The target is a bacterial EndoU nuclease domain-containing protein.

Target sequence: MKEKILQGQRKVPKNELIGGHSSTINNSNTDFAVEVLSNNADGTKNVLFTKQFSDGNISKLKKSTLFPDSWNDEQILNSILEVGNAPAISTRLRDGATWHRKIVNNVEIDVLKIGDNLSSGYPTGTKNAPRPSGF

Starting minibinder sequence: MKKKKKIENEEDYDEVNEEMLRLANKSPSVEALRKELKKIIDSYDPSSKPELLFIMYLLLRMRLRKEEKQ

Modelled complex:
């Protein structure tokens, strides 16, 4: 849950990543190599990055949008919880997931939940971003 | 035929990215990896090269860090 949102979670048995939105994903962190593709008006960044897993394997390169550098992991997680507590905008038919969206400190954040459990949380990179697939 | 490859869609990108990833995880050294990645990139049309160079740069950088941890 926290690893998926923050540093990215390995999708076993492959070397693919799910998530990864923390500002700790940067070139000063020895587990990552990052190239900034663009900077967004809200302080978020679109990046291409790879991660080294604990077994030494290097992940497939992943595009992601990172929370602003000024946001630490605690602020990221607290903001995601705040968004997840907002009323659901829509429910995805196939699995009942709910979609929540809110602007927190100038960043538009999407949160997906299954029941009361967080499934995903990420910055959209722009205001009024398209609906997530299936919602 | 001997025509240069071109990245035209997301599937093409995923295919070459996975091939370059396999090399990064299996090549015996950073230098060997660099040579193999260069061969792949040189097989592509110039319009595709900038994107592949980003992949190569990141993989070589990560591989150097992996060797420094030894």
């Amino acid at each position: 849950m926290k690893e998926k949102i923050l540093q990215g979670q390995r999708k076993v048995p492959k070397n693919e990543l799910i998530g990864g939105h923390s500002s700790t994903i940067n070139n000063s962190n020895t587990d990552f190599a990052v190239e900034v593709l663009s900077n967004n008006a809200d302080g978020t960044k679109n990046v291409l990055f790879t991660k080294q897993f604990s077994d030494g394997n290097i992940s497939k390169l992943k595009k992601s949008t990172l929370f602003p550098d000024s946001w630490n992991d605690e602020q990221i997680l607290n903001s995601i919880l705040e968004v997840g507590n907002a009323p659901a905008i829509s429910t995805r038919l196939r699995d009942g997931a709910t979609w929540h969206r809110k602007i927190v400190n100038n960043v538009e954040i999407d949160v997906l939940k299954i029941g009361d459990n967080l499934s995903s949380g990420y910055p959209t990179g722009t205001k009024n971003a398209p609906r997530p697939s299936g919602f | 035929m001997k025509k240069k490859k071109k990245i035209e869609n997301e599937e093409d990108y995923d295919e070459v990215n996975e091939e370059m990833l396999r090399l990064a995880n299996k090549s015996p050294s950073v230098e060997a990896l660099r040579k193999e990645l260069k061969k792949i990139i040189d097989s592509y049309d110039p319009s595709s090269k900038p994107e592949l160079l980003f992949i190569m740069y990141l993989l070589l950088r990560m591989r150097l860090r992996k060797e420094e941890k030894q």

All structures and binding outcomes described here are computed predictions, not measurements.

## Round 1: K66→Y

What does K66→Y, in the binder's helix 3, do to binding? The predicted effect is negative. K66 rests against target Q52 and G56 and hydrogen-bonds to the G56 backbone. With tyrosine, the binder cannot be placed reliably, so we can only infer that a rigid ring suits this loop less than a flexible polar chain. The starting design remains the reference, the best so far, on which each round builds.

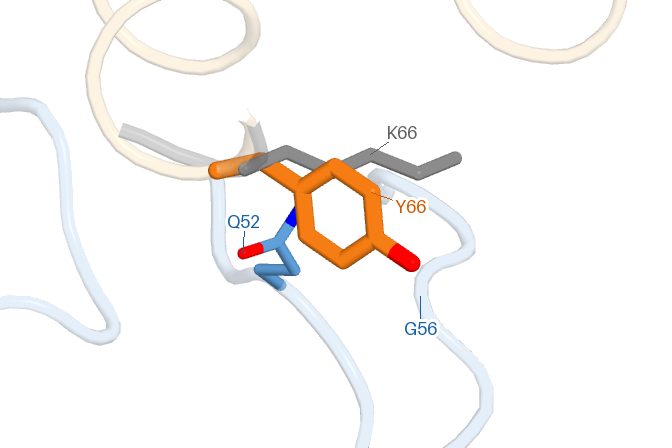
K66→Y is shown with the old side chain in gray, the new one in orange, and target Q52 and G56 in blue. Dashes in these pictures mark polar contacts in a single prediction; only those that persist from model to model count as bonds in the text.

## Round 2: L59→F

What would you predict for target engagement after L59→F, also in helix 3? Probably stronger engagement. Leucine touches only target L61, whereas phenylalanine also reaches target I58. The larger ring plausibly covers more of this hydrophobic patch, shielding it from water. F59 joins the reference.

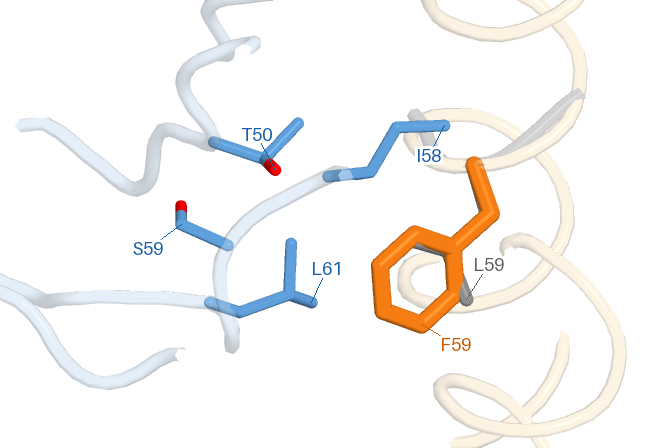
L59→F is shown with target T50, I58, S59 and L61.

## Round 3: M62→F

Is M62→F, one helical turn along, likely to gain or lose affinity? It is predicted to lose affinity. M62 nestles among target D31, F32, A33, T50, K51, Q52 and I58, while the variant has no dependable modelled arrangement. Methionine can probably bend to fit a crowded site where a ring cannot. M62 stays.

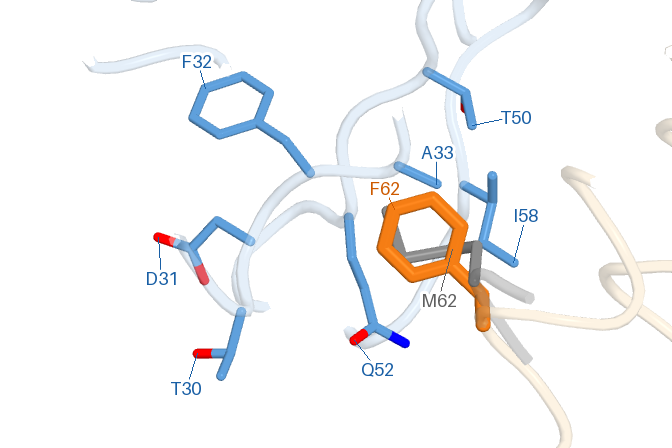
M62→F appears among target D31, F32, A33, T50, Q52 and I58.

## Round 4: R65→L

Would you class R65→L, in helix 3, as affinity-enhancing, affinity-reducing or neutral? It is computed to be affinity-enhancing. Arginine lies against target N27 and hydrogen-bonds to its backbone; leucine only grazes target T30 and F32. These local contacts do not explain the gain, though binder N17 acquires a hydrogen bond to the target's L61 backbone. L65 is carried forward.

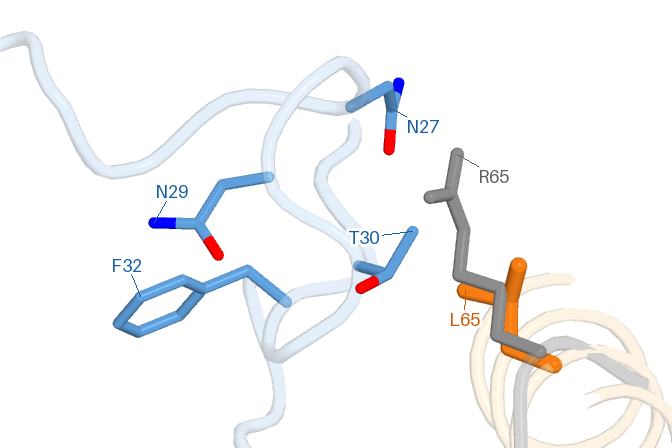
R65→L is drawn beside target N27, N29, T30 and F32.

## Round 5: L58→V

How does L58→V in helix 3 affect predicted binding? Negatively. Leucine spans target A33, V34, E35, L48 and L61. Valine keeps A33 and L61 but trades the others for target F49 and T50. Its shorter reach may cover these strands less well in this version of the binder. The reference is unchanged.

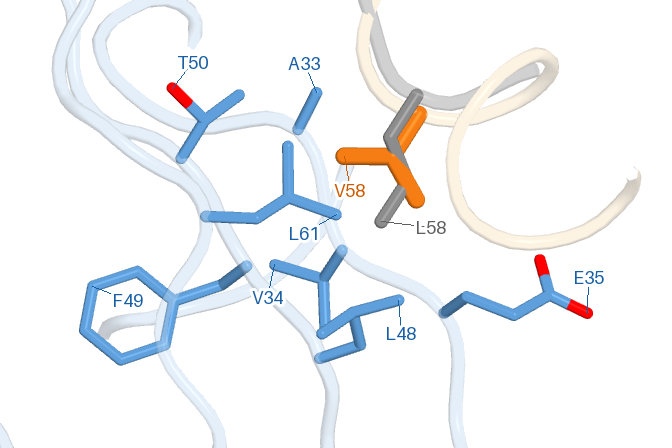
L58→V is shown with target A33, V34, E35, L48, F49, T50 and L61.

## Round 6: N17→S, L58→V, L65→H

What happens to engagement when N17→S in helix 1 accompanies L58→V and L65→H? It is predicted to strengthen, and all three enter the reference. S17 only brushes target L61, giving up asparagine's backbone bond there and its contact with target K60. V58 now retains target E35 and L48 alongside A33, T50 and L61. Unlike leucine, H65 hydrogen-bonds to the target backbone at N27 and F32, and it leans on N27 and T30.

Other contacts shift too: binder F59 gains target T50, while binder D14 loses its salt bridge to target K60. Histidine's polar ring may suit the exposed backbone, but no mutation can take sole credit. Notice that a substitution unfavorable alone can belong to a favorable combination.

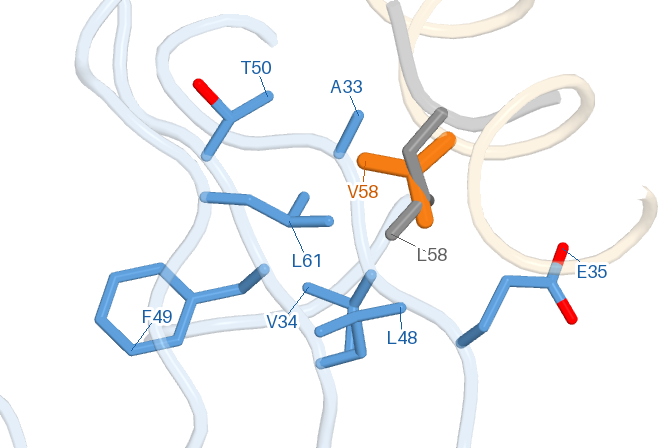
L58→V is drawn with target residues including A33, E35, L48, T50 and L61.

## Round 7: F54→W

Should F54→W, in helix 3, gain or lose affinity? Likely neither; predicted affinity holds. Phenylalanine meets target E35 and L37, while tryptophan meets only L37, so the extra bulk seems to buy nothing. The reference keeps F54.

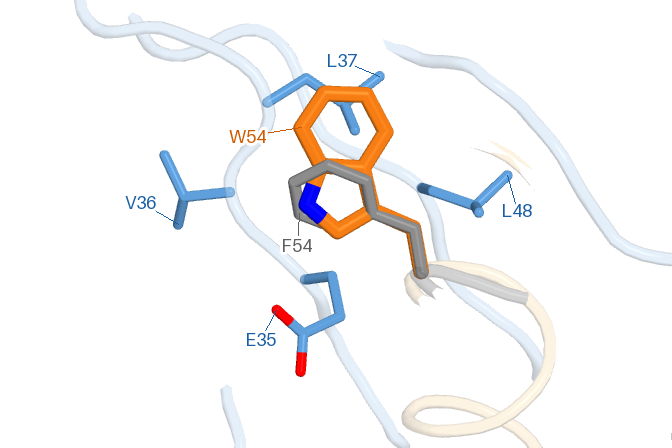
F54→W appears beside target E35, V36, L37 and L48.

## Round 8: F54→S

Is F54→S enhancing, reducing or neutral for affinity? The prediction is enhancing, and S54 is adopted. Serine replaces the ring's packing with glancing contact at target E35, L37 and L48, while binder V58 gains target F49. Since neither aromatic does as well, a small polar residue may sit more comfortably beside the acidic E35, or let the helix settle.

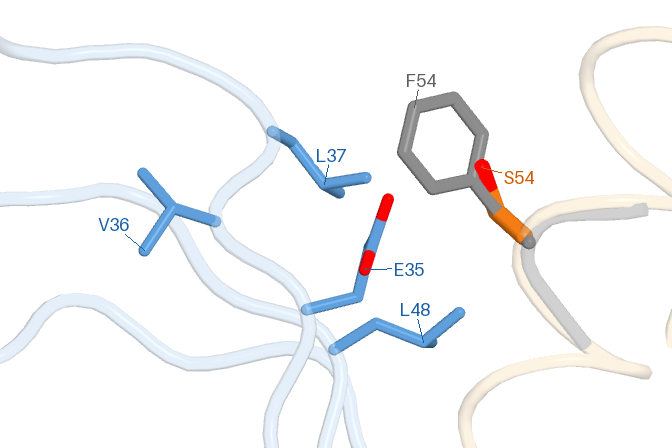
F54→S appears beside target E35, V36, L37 and L48.

## Round 9: E51→V, R61→I, H65→Y, E68→R

What is the effect on binding of E51→V, R61→I, H65→Y and E68→R, all in helix 3? Strongly negative, by prediction. R61 touches target N27 and A33, bonds to the V34 backbone and forms a salt bridge with E35; isoleucine keeps only A33. Y65 retains the hydrogen bond to target N27 but merely rests against F32. V51 and R68 lose the glutamates' faint contacts with target K63 and T30, respectively.

Lost polar bonds may contribute, despite a new one between binder S54 and target E35, but the mutations' effects cannot be separated. None is kept.

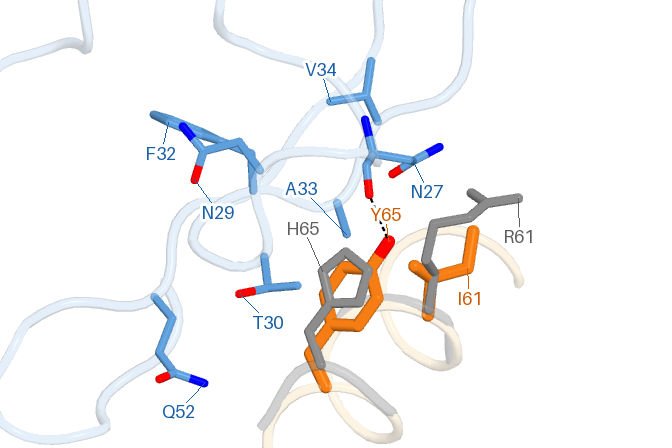
H65→Y and R61→I are shown with target N27, T30, F32, A33 and V34.

## Round 10: K69→R

How do you expect engagement to respond to K69→R, at the end of helix 3? No real change is predicted. Both side chains touch target T30 and Q52 and form a salt bridge with D31. Arginine adds a hydrogen bond to T30, but the shared positive charge may be what counts. K69 remains in the reference.

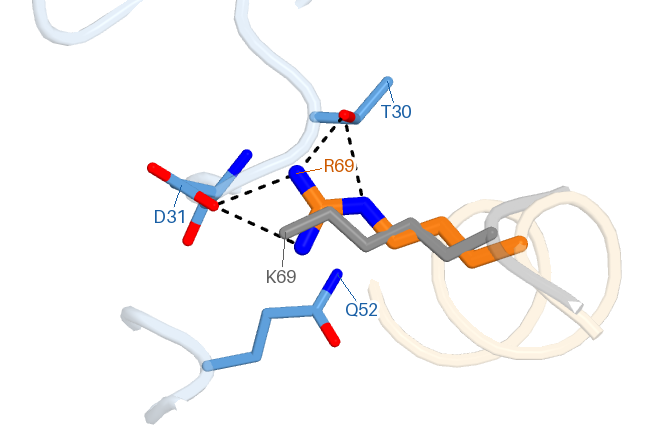
K69→R is drawn with target T30, D31 and Q52.

## Round 11: S27→A

Does S27→A stand to gain or lose affinity? Neither; modelled affinity stays about level. This position lies in a binder loop, where neither serine nor alanine makes lasting contact with the target. The mutation is left out.

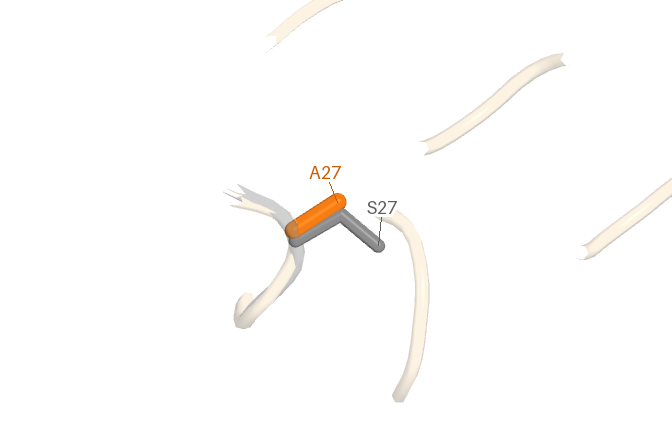
S27→A is shown with no target residue near enough to draw.

## Round 12: Y13→F, E18→D, K66→Q, K69→R

How would you classify Y13→F and E18→D in helix 1, together with K66→Q and K69→R? The set is predicted to enhance affinity, and it becomes the reference. F13 adds target L48 to tyrosine's contacts with L61 and K63, and D18 preserves the salt bridge to target K60. Q66 keeps lysine's contacts with target G56 and I58 while adding a hydrogen bond to Q52. R69 still pairs with target D31 and now bonds to both the side chain and backbone of T30.

Binder H65 loses its bond to target N27, but the new polar network may outweigh that. K69→R was neutral alone, so it is unlikely to explain the gain by itself.

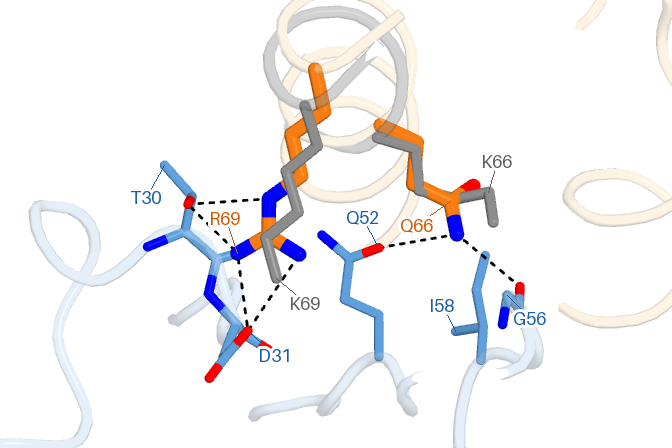
K69→R and K66→Q appear with target T30, D31, Q52, G56 and I58.

## Round 13: R61→Q

What is the predicted effect of R61→Q on binding? Neutral. Glutamine stays against target N27 and A33 but gives up the V34 backbone bond and the E35 salt bridge. Binder H65 regains its bond to target N27, and binder F59 loses target I58. The salt bridge thus looks dispensable here, a caution against blaming round 9 on its loss alone. R61 is retained.

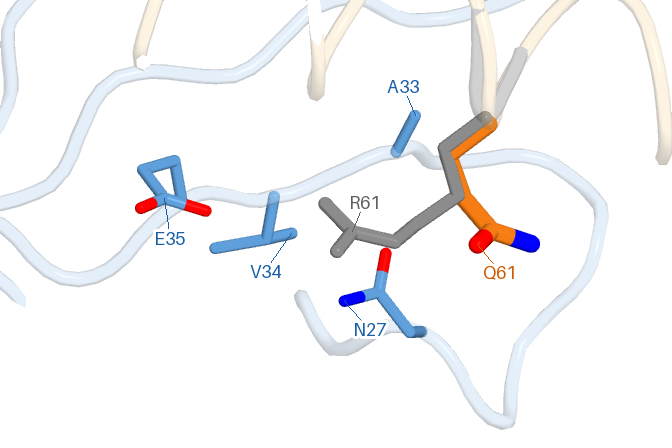
R61→Q is shown beside target N27, A33, V34 and E35.

## Round 14: F13→S

What follows for engagement from F13→S? It is expected to stay about the same. The ring lies against target L48, L61 and K63, whereas serine makes no persistent contact. Visible packing apparently need not contribute much. The reference keeps F13.

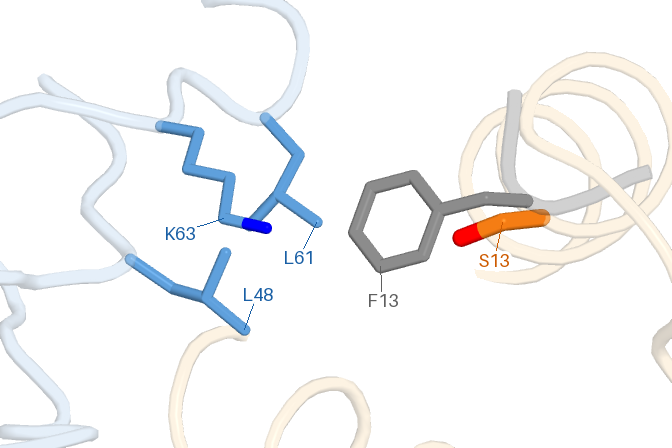
F13→S is drawn with target L48, L61 and K63.

## Round 15: F13→L

Is affinity likely to rise or fall with F13→L? It is predicted to hold. Leucine is hydrophobic, yet it also fails to maintain the ring's contacts, and binder F59 loses target L61. Together with the serine result, this suggests a tolerant position. F13 again stays.

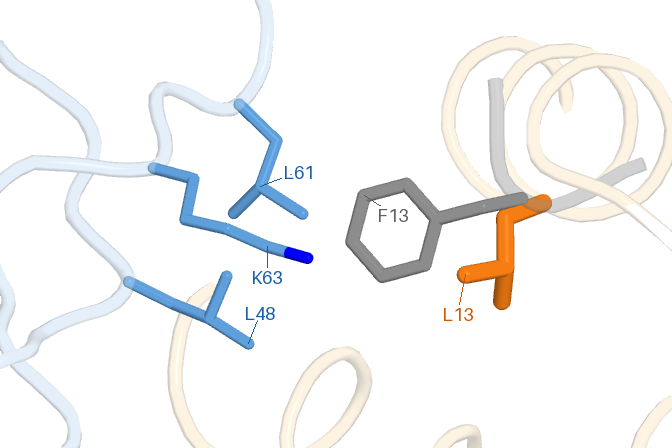
F13→L is drawn with target L48, L61 and K63.

## Round 16: L21→F, F59→L, M62→L, R69→K

Do L21→F, F59→L, M62→L and R69→K together enhance affinity, reduce it or leave it alone? They greatly reduce predicted affinity, and none is adopted. In helix 1, F21 keeps target I58 but loses K60. L59 only skims target L61, where phenylalanine covered T50, I58 and L61. L62 retains just target I58 from methionine's broad site, and K69 lacks the salt bridge to target D31 and the bonds to T30, bonding to Q52 instead.

Thinner central packing is a plausible cause, consistent with round 2, though no single mutation is isolated here.

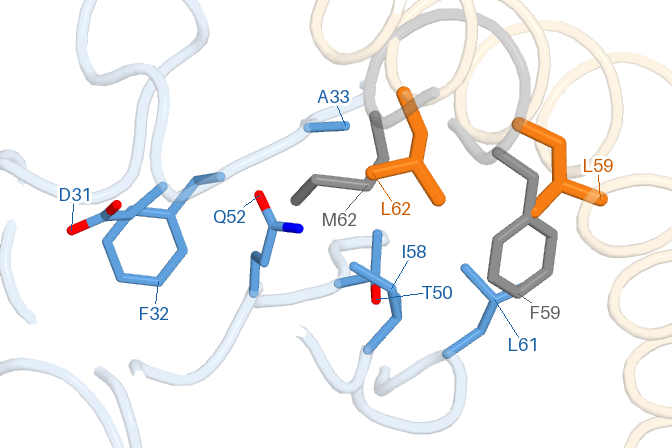
M62→L and F59→L appear with target F32, A33, T50, Q52, I58 and L61.

## What the predictions favor

The best design overall comes from round 12 and is predicted to bind far better than the start. It carries Y13→F, N17→S, E18→D, F54→S, L58→V, L59→F, R65→H, K66→Q and K69→R.

Final sequence: MKKKKKIENEEDFDEVSDEMLRLANKSPSVEALRKELKKIIDSYDPSSKPELLSIMYVFLRMRLHQEERQ

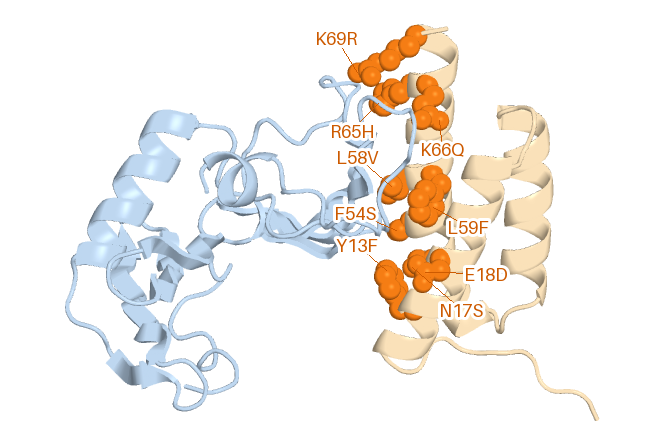
The final complex is shown with the target in pale blue, the binder in pale orange, and side chains that differ from the start as orange spheres.

The predictions favor a hydrophobic center on the binder's helix 3: an aliphatic residue at 58, phenylalanine at 59 and flexible methionine at 62, together covering target A33, L48, T50, I58 and L61. Valine at 58 is favored only in combination with other changes. Helix 1 supports this center with L21 against target I58 and an acidic residue at 18 facing target K60.

Toward the target's loops, the favored design uses hydrogen-bonding side chains: H65 to the target's F32 backbone, Q66 to target Q52 and G56, and a positive residue at 69 beside target D31. Binder position 54 does best with small, polar serine, while 13, 27 and 61 tolerate the single mutations tried.

The predictions argue against aromatic replacements at binder positions 62 and 66, a bulky ring at 54, and combinations that thin the packing at 59 and 62 or strip polar bonds from 61 and 65 together.